Researcher: The target is a helix-turn-helix type 11 domain-containing protein from a Flavobacteriales bacterium, possibly just one domain of it.

Its sequence is: METIADYFSKDDKIAKLEKRISDYRLKVQVQRSQKDKAIIMRDAEKAKRIRTCNVLINLVSSGKLLLTTKEIADLCFVSEKSVREARARLNKLKI

The starting minibinder, 83 residues long, is: METIEEYAKKLQGRSVSKRNVKRFRLLARIVKKHNGANSELAKLVKSILPPLEKSASDSDDDDEVDALINDLILKVVLKVVEQ

A model of the two together, with the target as the first chain:
Amino acid sequence: METIADYFSKDDKIAKLEKRISDYRLKVQVQRSQKDKAIIMRDAEKAKRIRTCNVLINLVSSGKLLLTTKEIADLCFVSEKSVREARARLNKLKI
Amino acid sequence: METIEEYAKKLQGRSVSKRNVKRFRLLARIVKKHNGANSELAKLVKSILPPLEKSASDSDDDDEVDALINDLILKVVLKVVEQ
Repeated sequence: METIADYFSKDDKIAKLEKRISDYRLKVQVQRSQKDKAIIMRDAEKAKRIRTCNVLINLVSSGKLLLTTKEIADLCFVSEKSVREARARLNKLKI
Repeated sequence: METIEEYAKKLQGRSVSKRNVKRFRLLARIVKKHNGANSELAKLVKSILPPLEKSASDSDDDDEVDALINDLILKVVLKVVEQ
């Protein structure tokens, strides 16, 4: 059987728990935002390497530079597969 | 657009990963192959490499350093084809 004091103690507990939930939700939201920022920065840096790779492929294709697929990949921090895929995409876009 | 020397100066005092030192070694070889070891560009790239090798780190570089190095590599390669 609950007393009046027990009843008010339960309301205080509920209020404390609701505050904890709110604080925890904020922490998760901040962590998610920080993760999203890190992903955006990583993807932007990767996009720079891919643009450089495409420049190198075009210079090799035009005969201005002599590089192997491995040399392009190593220079751009991308895989040889990525270089081959980039070359295939650029060939499809040639007009 | 920043010069090659300006990019090299931004790398001064920064920790550069061993992975990025390997990229610079490859870059130096490419410049030597295409423009000759005595070209001004080959001498410039060769001068950048020893300080980077001395400061080489096992840690990964942050994204800003990787972006700087990518921009420098692109600038050098475009200079190679101008020669």

What is the site like?

Modeller: It combines hydrophobic target residues, including V55, L56, L59, L65, L67, L75 and F77, with charged ones such as E45, K48 and R49. The binder meets it with helices 2 and 4. All the structures and changes in binding here are predictions, not measurements.

Researcher: Each round mutates the template, meaning the best design so far. What do D63Y and I69V do in binder helix 4?

Modeller: D63 sits against the target's like-charged E45, while I69 has no steady contact. Predicted affinity increases, and both mutations enter the template. Y63 lies against target M41, R42 and E45. Replacing repulsion with aromatic packing probably helps, though V69's share isn't isolated.

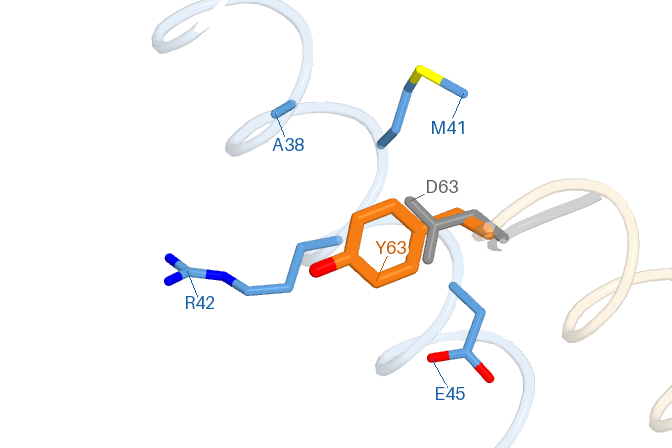
D63Y beside target A38, M41, R42 and E45, with the old side chain gray, the new one orange and target residues blue. In every panel, a dashed line is a polar contact in that particular model; the text goes by what most predictions agree on, which may be fewer bonds.

Researcher: What about R19L, I30F and K33I in helix 2, with N70D in helix 4?

Modeller: R19 touches target F77, I30 meets L67 and L75, and K33 grazes L66. N70 contacts target R49 and hydrogen-bonds to T52 and the K48 backbone. Predicted affinity decreases sharply. D70 forms a salt bridge with target R49, but loses both hydrogen bonds and approaches E45, while F30 moves to target L65. Either change could be costly.

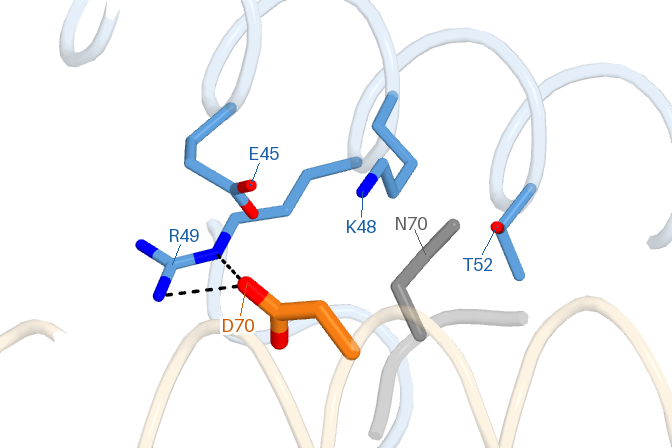
N70D with target E45, K48, R49 and T52.

Researcher: And R19Y, L26K, L27Q and V81D?

Modeller: R19 rests on target F77, L26 on target E71, D74 and L75, and L27 brushes L75. In helix 4, V81 meets target L59, K64 and L65. There is a large decrease in predicted affinity, and no reliable pose emerges. Charging two hydrophobic contact residues is a plausible cause.

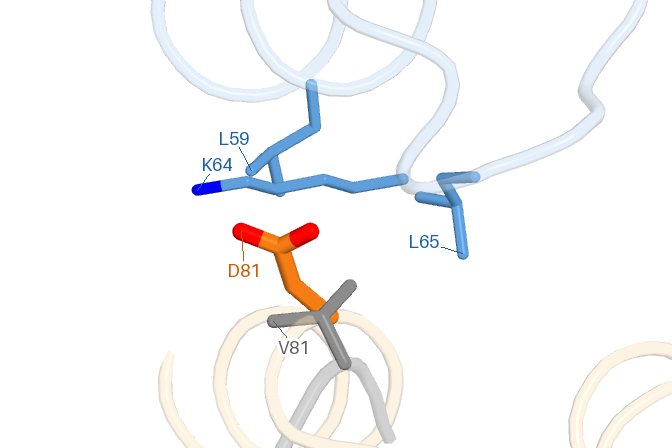
V81D, laid onto the template's pose, with target L59, K64 and L65.

Researcher: How do R23K and L74T fare?

Modeller: R23, in helix 2, hydrogen-bonds to the target's L75 backbone and touches F77. L74, in helix 4, meets target T52 and V55. Predicted affinity decreases. K23 only packs against L75, and T74 bonds to T52 while binder N70 loses that bond. Lysine may lack arginine's bonding geometry, and threonine leucine's reach.

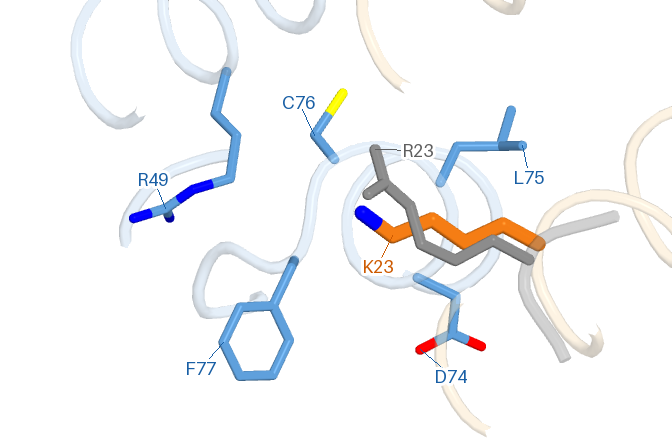
R23K with target R49, D74, L75, C76 and F77.

Researcher: What happens with L27W and I30M?

Modeller: L27 skims target L75, and I30 sits against L67 and L75. The pair decreases predicted affinity. W27 adds no real contact despite its size, and M30 keeps only L67, so poorer packing around target L75 may be responsible.

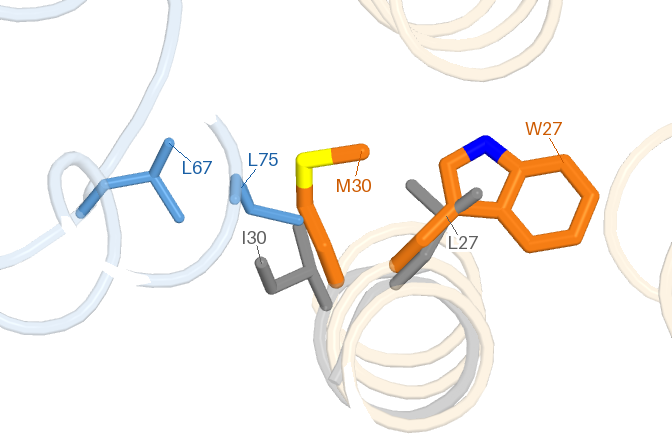
I30M and L27W with target L67 and L75.

Researcher: Next come R19E, H34Y, Y63K and I73R.

Modeller: H34, in helix 2, touches target L65 and L66 and bonds to the L66 backbone. R19 meets target F77, Y63 covers M41, R42 and E45, and I73 grazes L75. Predicted affinity decreases greatly. The binder can't be placed with confidence, so contacts don't reveal which mutation matters.

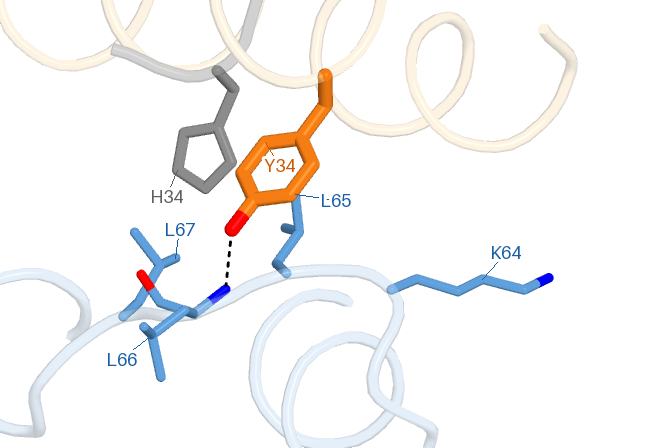
H34Y with target K64, L65, L66 and L67.

Researcher: What of R19V, L26N, L27V and L74Q?

Modeller: On the target, R19 contacts F77, L26 spans E71, D74 and L75, L27 just reaches L75, and L74 meets T52 and V55. Predicted affinity decreases steeply, with no dependable pose. Making two packing leucines polar probably removes useful hydrophobic surface.

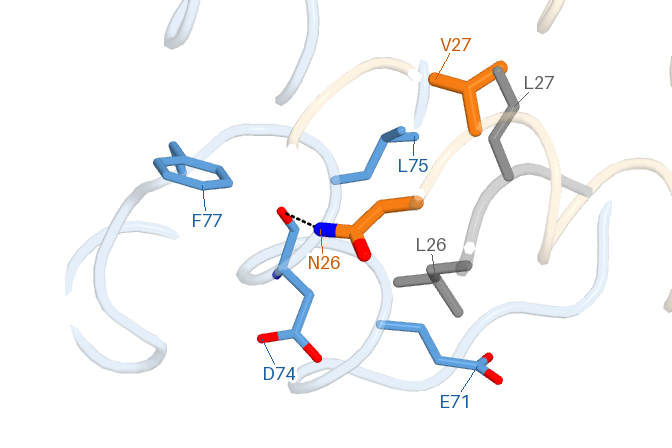
L26N and L27V with target E71, D74, L75 and F77.

Researcher: And H34S with D66S?

Modeller: H34 holds the target's L65 and L66 loop, and D66, in helix 4, lies against the like-charged target E45. Predicted affinity is about unchanged, so the template stays. S34 loses the backbone bond and only grazes L65, while S66 touches E45 without repulsion. A loss and a gain may cancel, or both may be small.

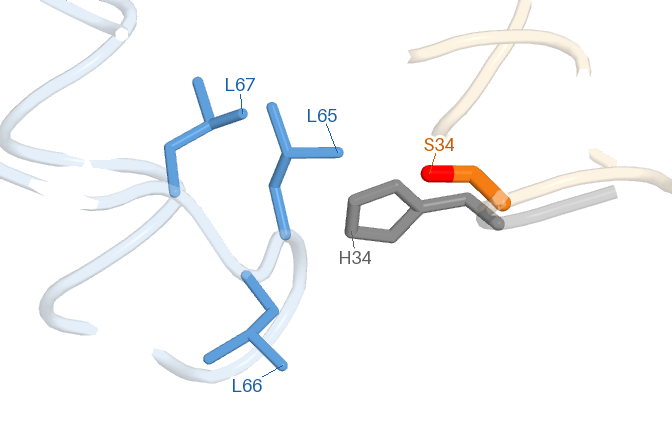
H34S with target L65, L66 and L67.

Researcher: What follows from R19L, R23M, K33E and D71A?

Modeller: Both arginines touch target F77, and R23 bonds to the L75 backbone. K33 brushes target L66, and D71 forms a salt bridge with target K48. A large decrease in predicted affinity follows. L19 and M23 still reach F77, but the hydrogen bond and salt bridge are gone, suggesting that packing alone doesn't replace them.

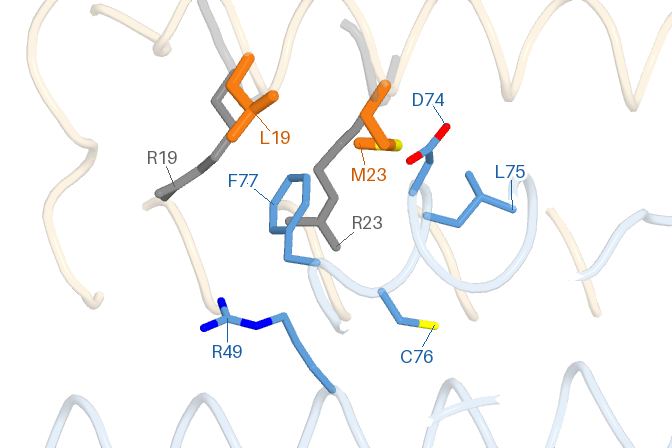
R23M and R19L with target R49, D74, L75, C76 and F77.

Researcher: How about I30V and L78I?

Modeller: I30 contacts target L67 and L75, while L78, in helix 4, lightly touches target V55 and L59. Predicted affinity holds roughly steady, and neither mutation is kept. V30 retains only L67, and I78 has no steady contact. Losing position 30's contact with L75 thus seems tolerable, so that alone hardly explains the L27W and I30M result.

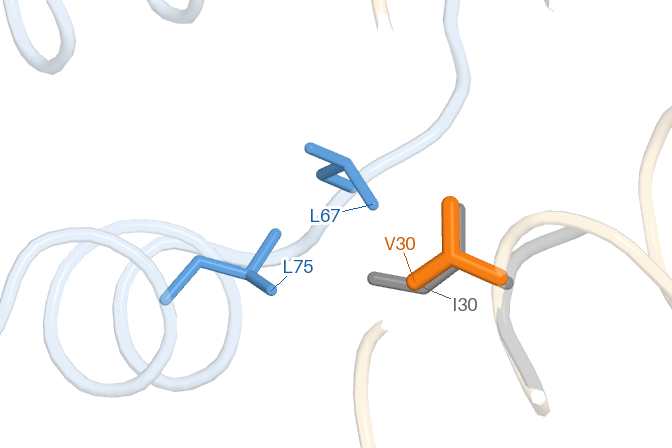
I30V with target L67 and L75.

Researcher: Suppose the round has R23Y, D66N, I73A and V77T.

Modeller: On the target, R23 engages L75 and F77, D66 meets E45, I73 skims L75, and V77 rests on L56. Predicted affinity decreases markedly. Yet Y23 keeps the backbone bond, and N66 and T77 keep their partners, so the contacts explain little. Reduced hydrophobicity at binder positions 73 and 77 might contribute.

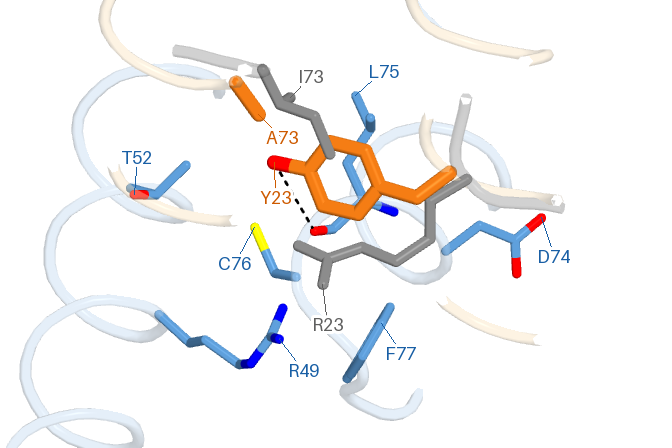
R23Y and I73A with target R49, T52, D74, L75, C76 and F77.

Researcher: What about R23Y, L26Y, H34V and A67W?

Modeller: R23 and L26 cover the target's L75 region, H34 bonds to its L66 backbone, and A67 grazes its E45 and K48. Here predicted affinity decreases heavily, leaving no trustworthy pose. Three new aromatic side chains may crowd the interface, and valine can't supply histidine's side-chain hydrogen bond.

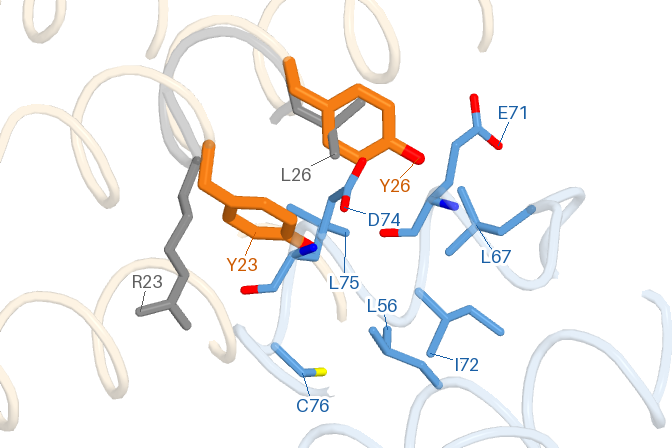
R23Y and L26Y, laid onto the template's pose, with target L56, L67, E71, I72, D74, L75 and C76.

Researcher: And F24V, L27A, L74A and L78R?

Modeller: F24 has no steady target contact. L74 sits on target T52 and V55, while L27 brushes target L75 and L78 brushes V55 and L59. The decrease in predicted affinity is large. A74 scarcely reaches T52, the binder shifts, and its H34 loses target L66. Losing leucine's bulk at 74 may unseat it, though changes within the binder could too.

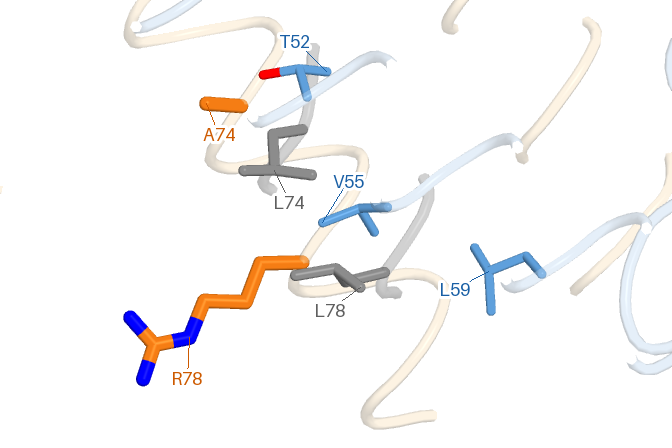
L74A and L78R with target T52, V55 and L59.

Researcher: What do Y63M and L74H do?

Modeller: Y63 covers target M41, R42 and E45, and L74 covers T52 and V55. Together the mutations decrease predicted affinity sharply. M63 makes no lasting contact, while H74 leaves V55, touches target R51 and bonds to T52. Helix 4 appears to lose two packing points that a new hydrogen bond doesn't repay.

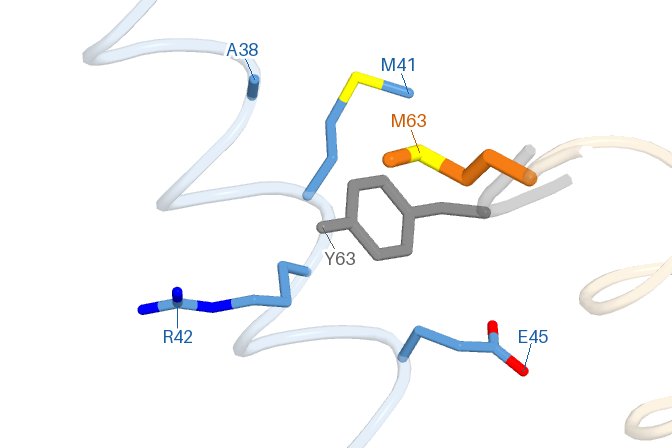
Y63M with target A38, M41, R42 and E45.

Researcher: Then R23N with Y63I?

Modeller: R23 engages the target's L75 backbone and F77, and Y63 its M41, R42 and E45. Predicted affinity decreases. N23 bonds to the target's D74 backbone instead, and I63 keeps M41 and R42. Binder L26, I30 and L74 lose some packing, so the shorter side chains may alter the fit, despite new polar contacts with target R49.

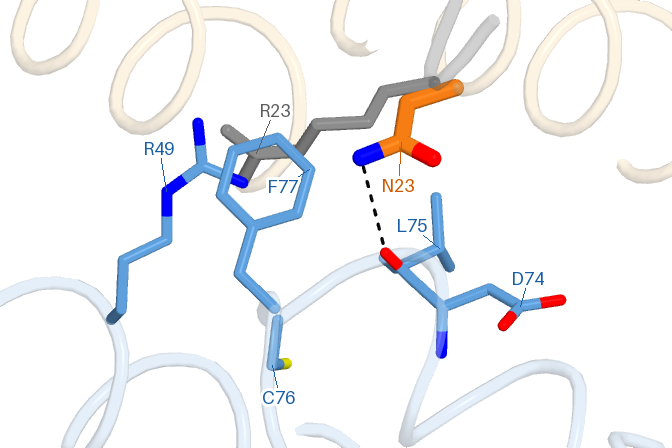
R23N with target R49, D74, L75, C76 and F77.

Researcher: How do L27A, K33W, D66N and K79Q fare?

Modeller: L27 and K33 only graze target L75 and L66 respectively, D66 lies against target E45, and K79 has no steady contact. Predicted affinity increases, and all four join the template. N66 touches E45 without repulsion, A27 still grazes L75, and W33 and Q79 make no steady contact. Binder R23 gains packing against target L75 and the like-charged R49, while Y63 loses E45. Charge relief may help, but D66N also appeared in a losing round and can't take sole credit.

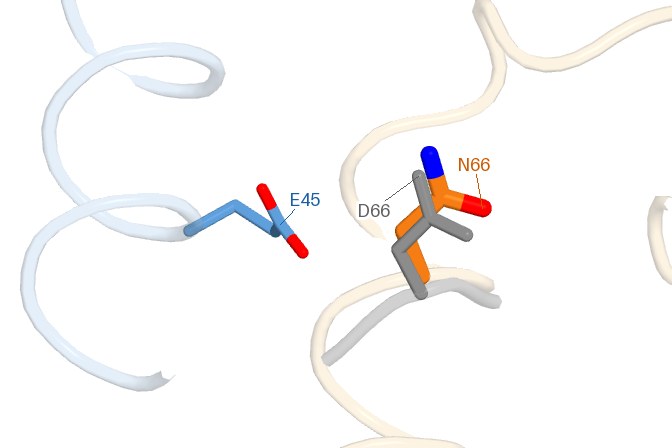
D66N with target E45.

Researcher: What about Y63F, E64L, N66R and L74I?

Modeller: On the target, Y63 now meets M41 and R42, E64 brushes M41, N66 touches E45, and L74 meets T52 and V55. Predicted affinity decreases greatly. R66 gains a salt bridge with E45, but F63 loses R42, I74 loses V55, and binder R23 loses its added packing. Those losses probably outweigh the new charge pair.

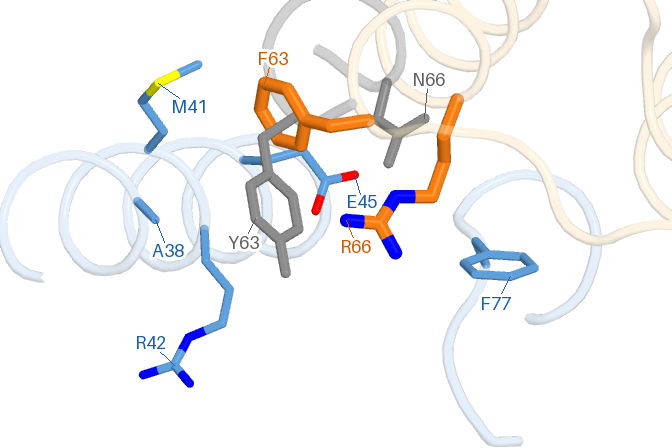
Y63F and N66R with target A38, M41, R42, E45 and F77.

Researcher: Which design is best overall?

Modeller: The one carrying L27A, K33W, D63Y, D66N, I69V and K79Q. Its predicted affinity is higher than the starting design's, and its interface is modelled with confidence.

Its sequence is: METIEEYAKKLQGRSVSKRNVKRFRLAARIVKWHNGANSELAKLVKSILPPLEKSASDSDDDYEVNALVNDLILKVVLQVVEQ

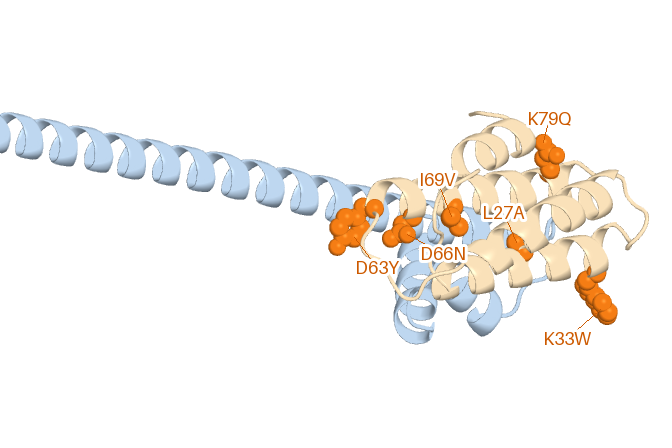
The final complex, with the target pale blue, the binder pale orange and side chains that differ from the start as orange spheres.

Researcher: So what does this target want from a binder?

Modeller: On helix 4, the predictions favor tyrosine at 63 against target M41 and R42, and neutral residues at 63 and 66 near target E45. They favor leucine at 74 against target T52 and V55, with valines at 77 and 81 meeting the target's leucines. Binder N70 supplies hydrogen bonds to target K48 and T52, and binder D71 a salt bridge to K48.

On helix 2, they favor arginine at 23 for the target's L75 backbone and F77, leucine at 26, and a branched hydrophobic residue at 30. Binder R19 and H34 contact target loops, although serine at 34 is tolerated alongside D66S.

They argue against polar or charged replacements at 26, 74, 77 and 81, and against trading packing for a new polar contact. Every round that replaces binder R23 or L74 decreases predicted affinity, even with similar side chains. Because the mutations always come in groups, each single-position preference remains an inference.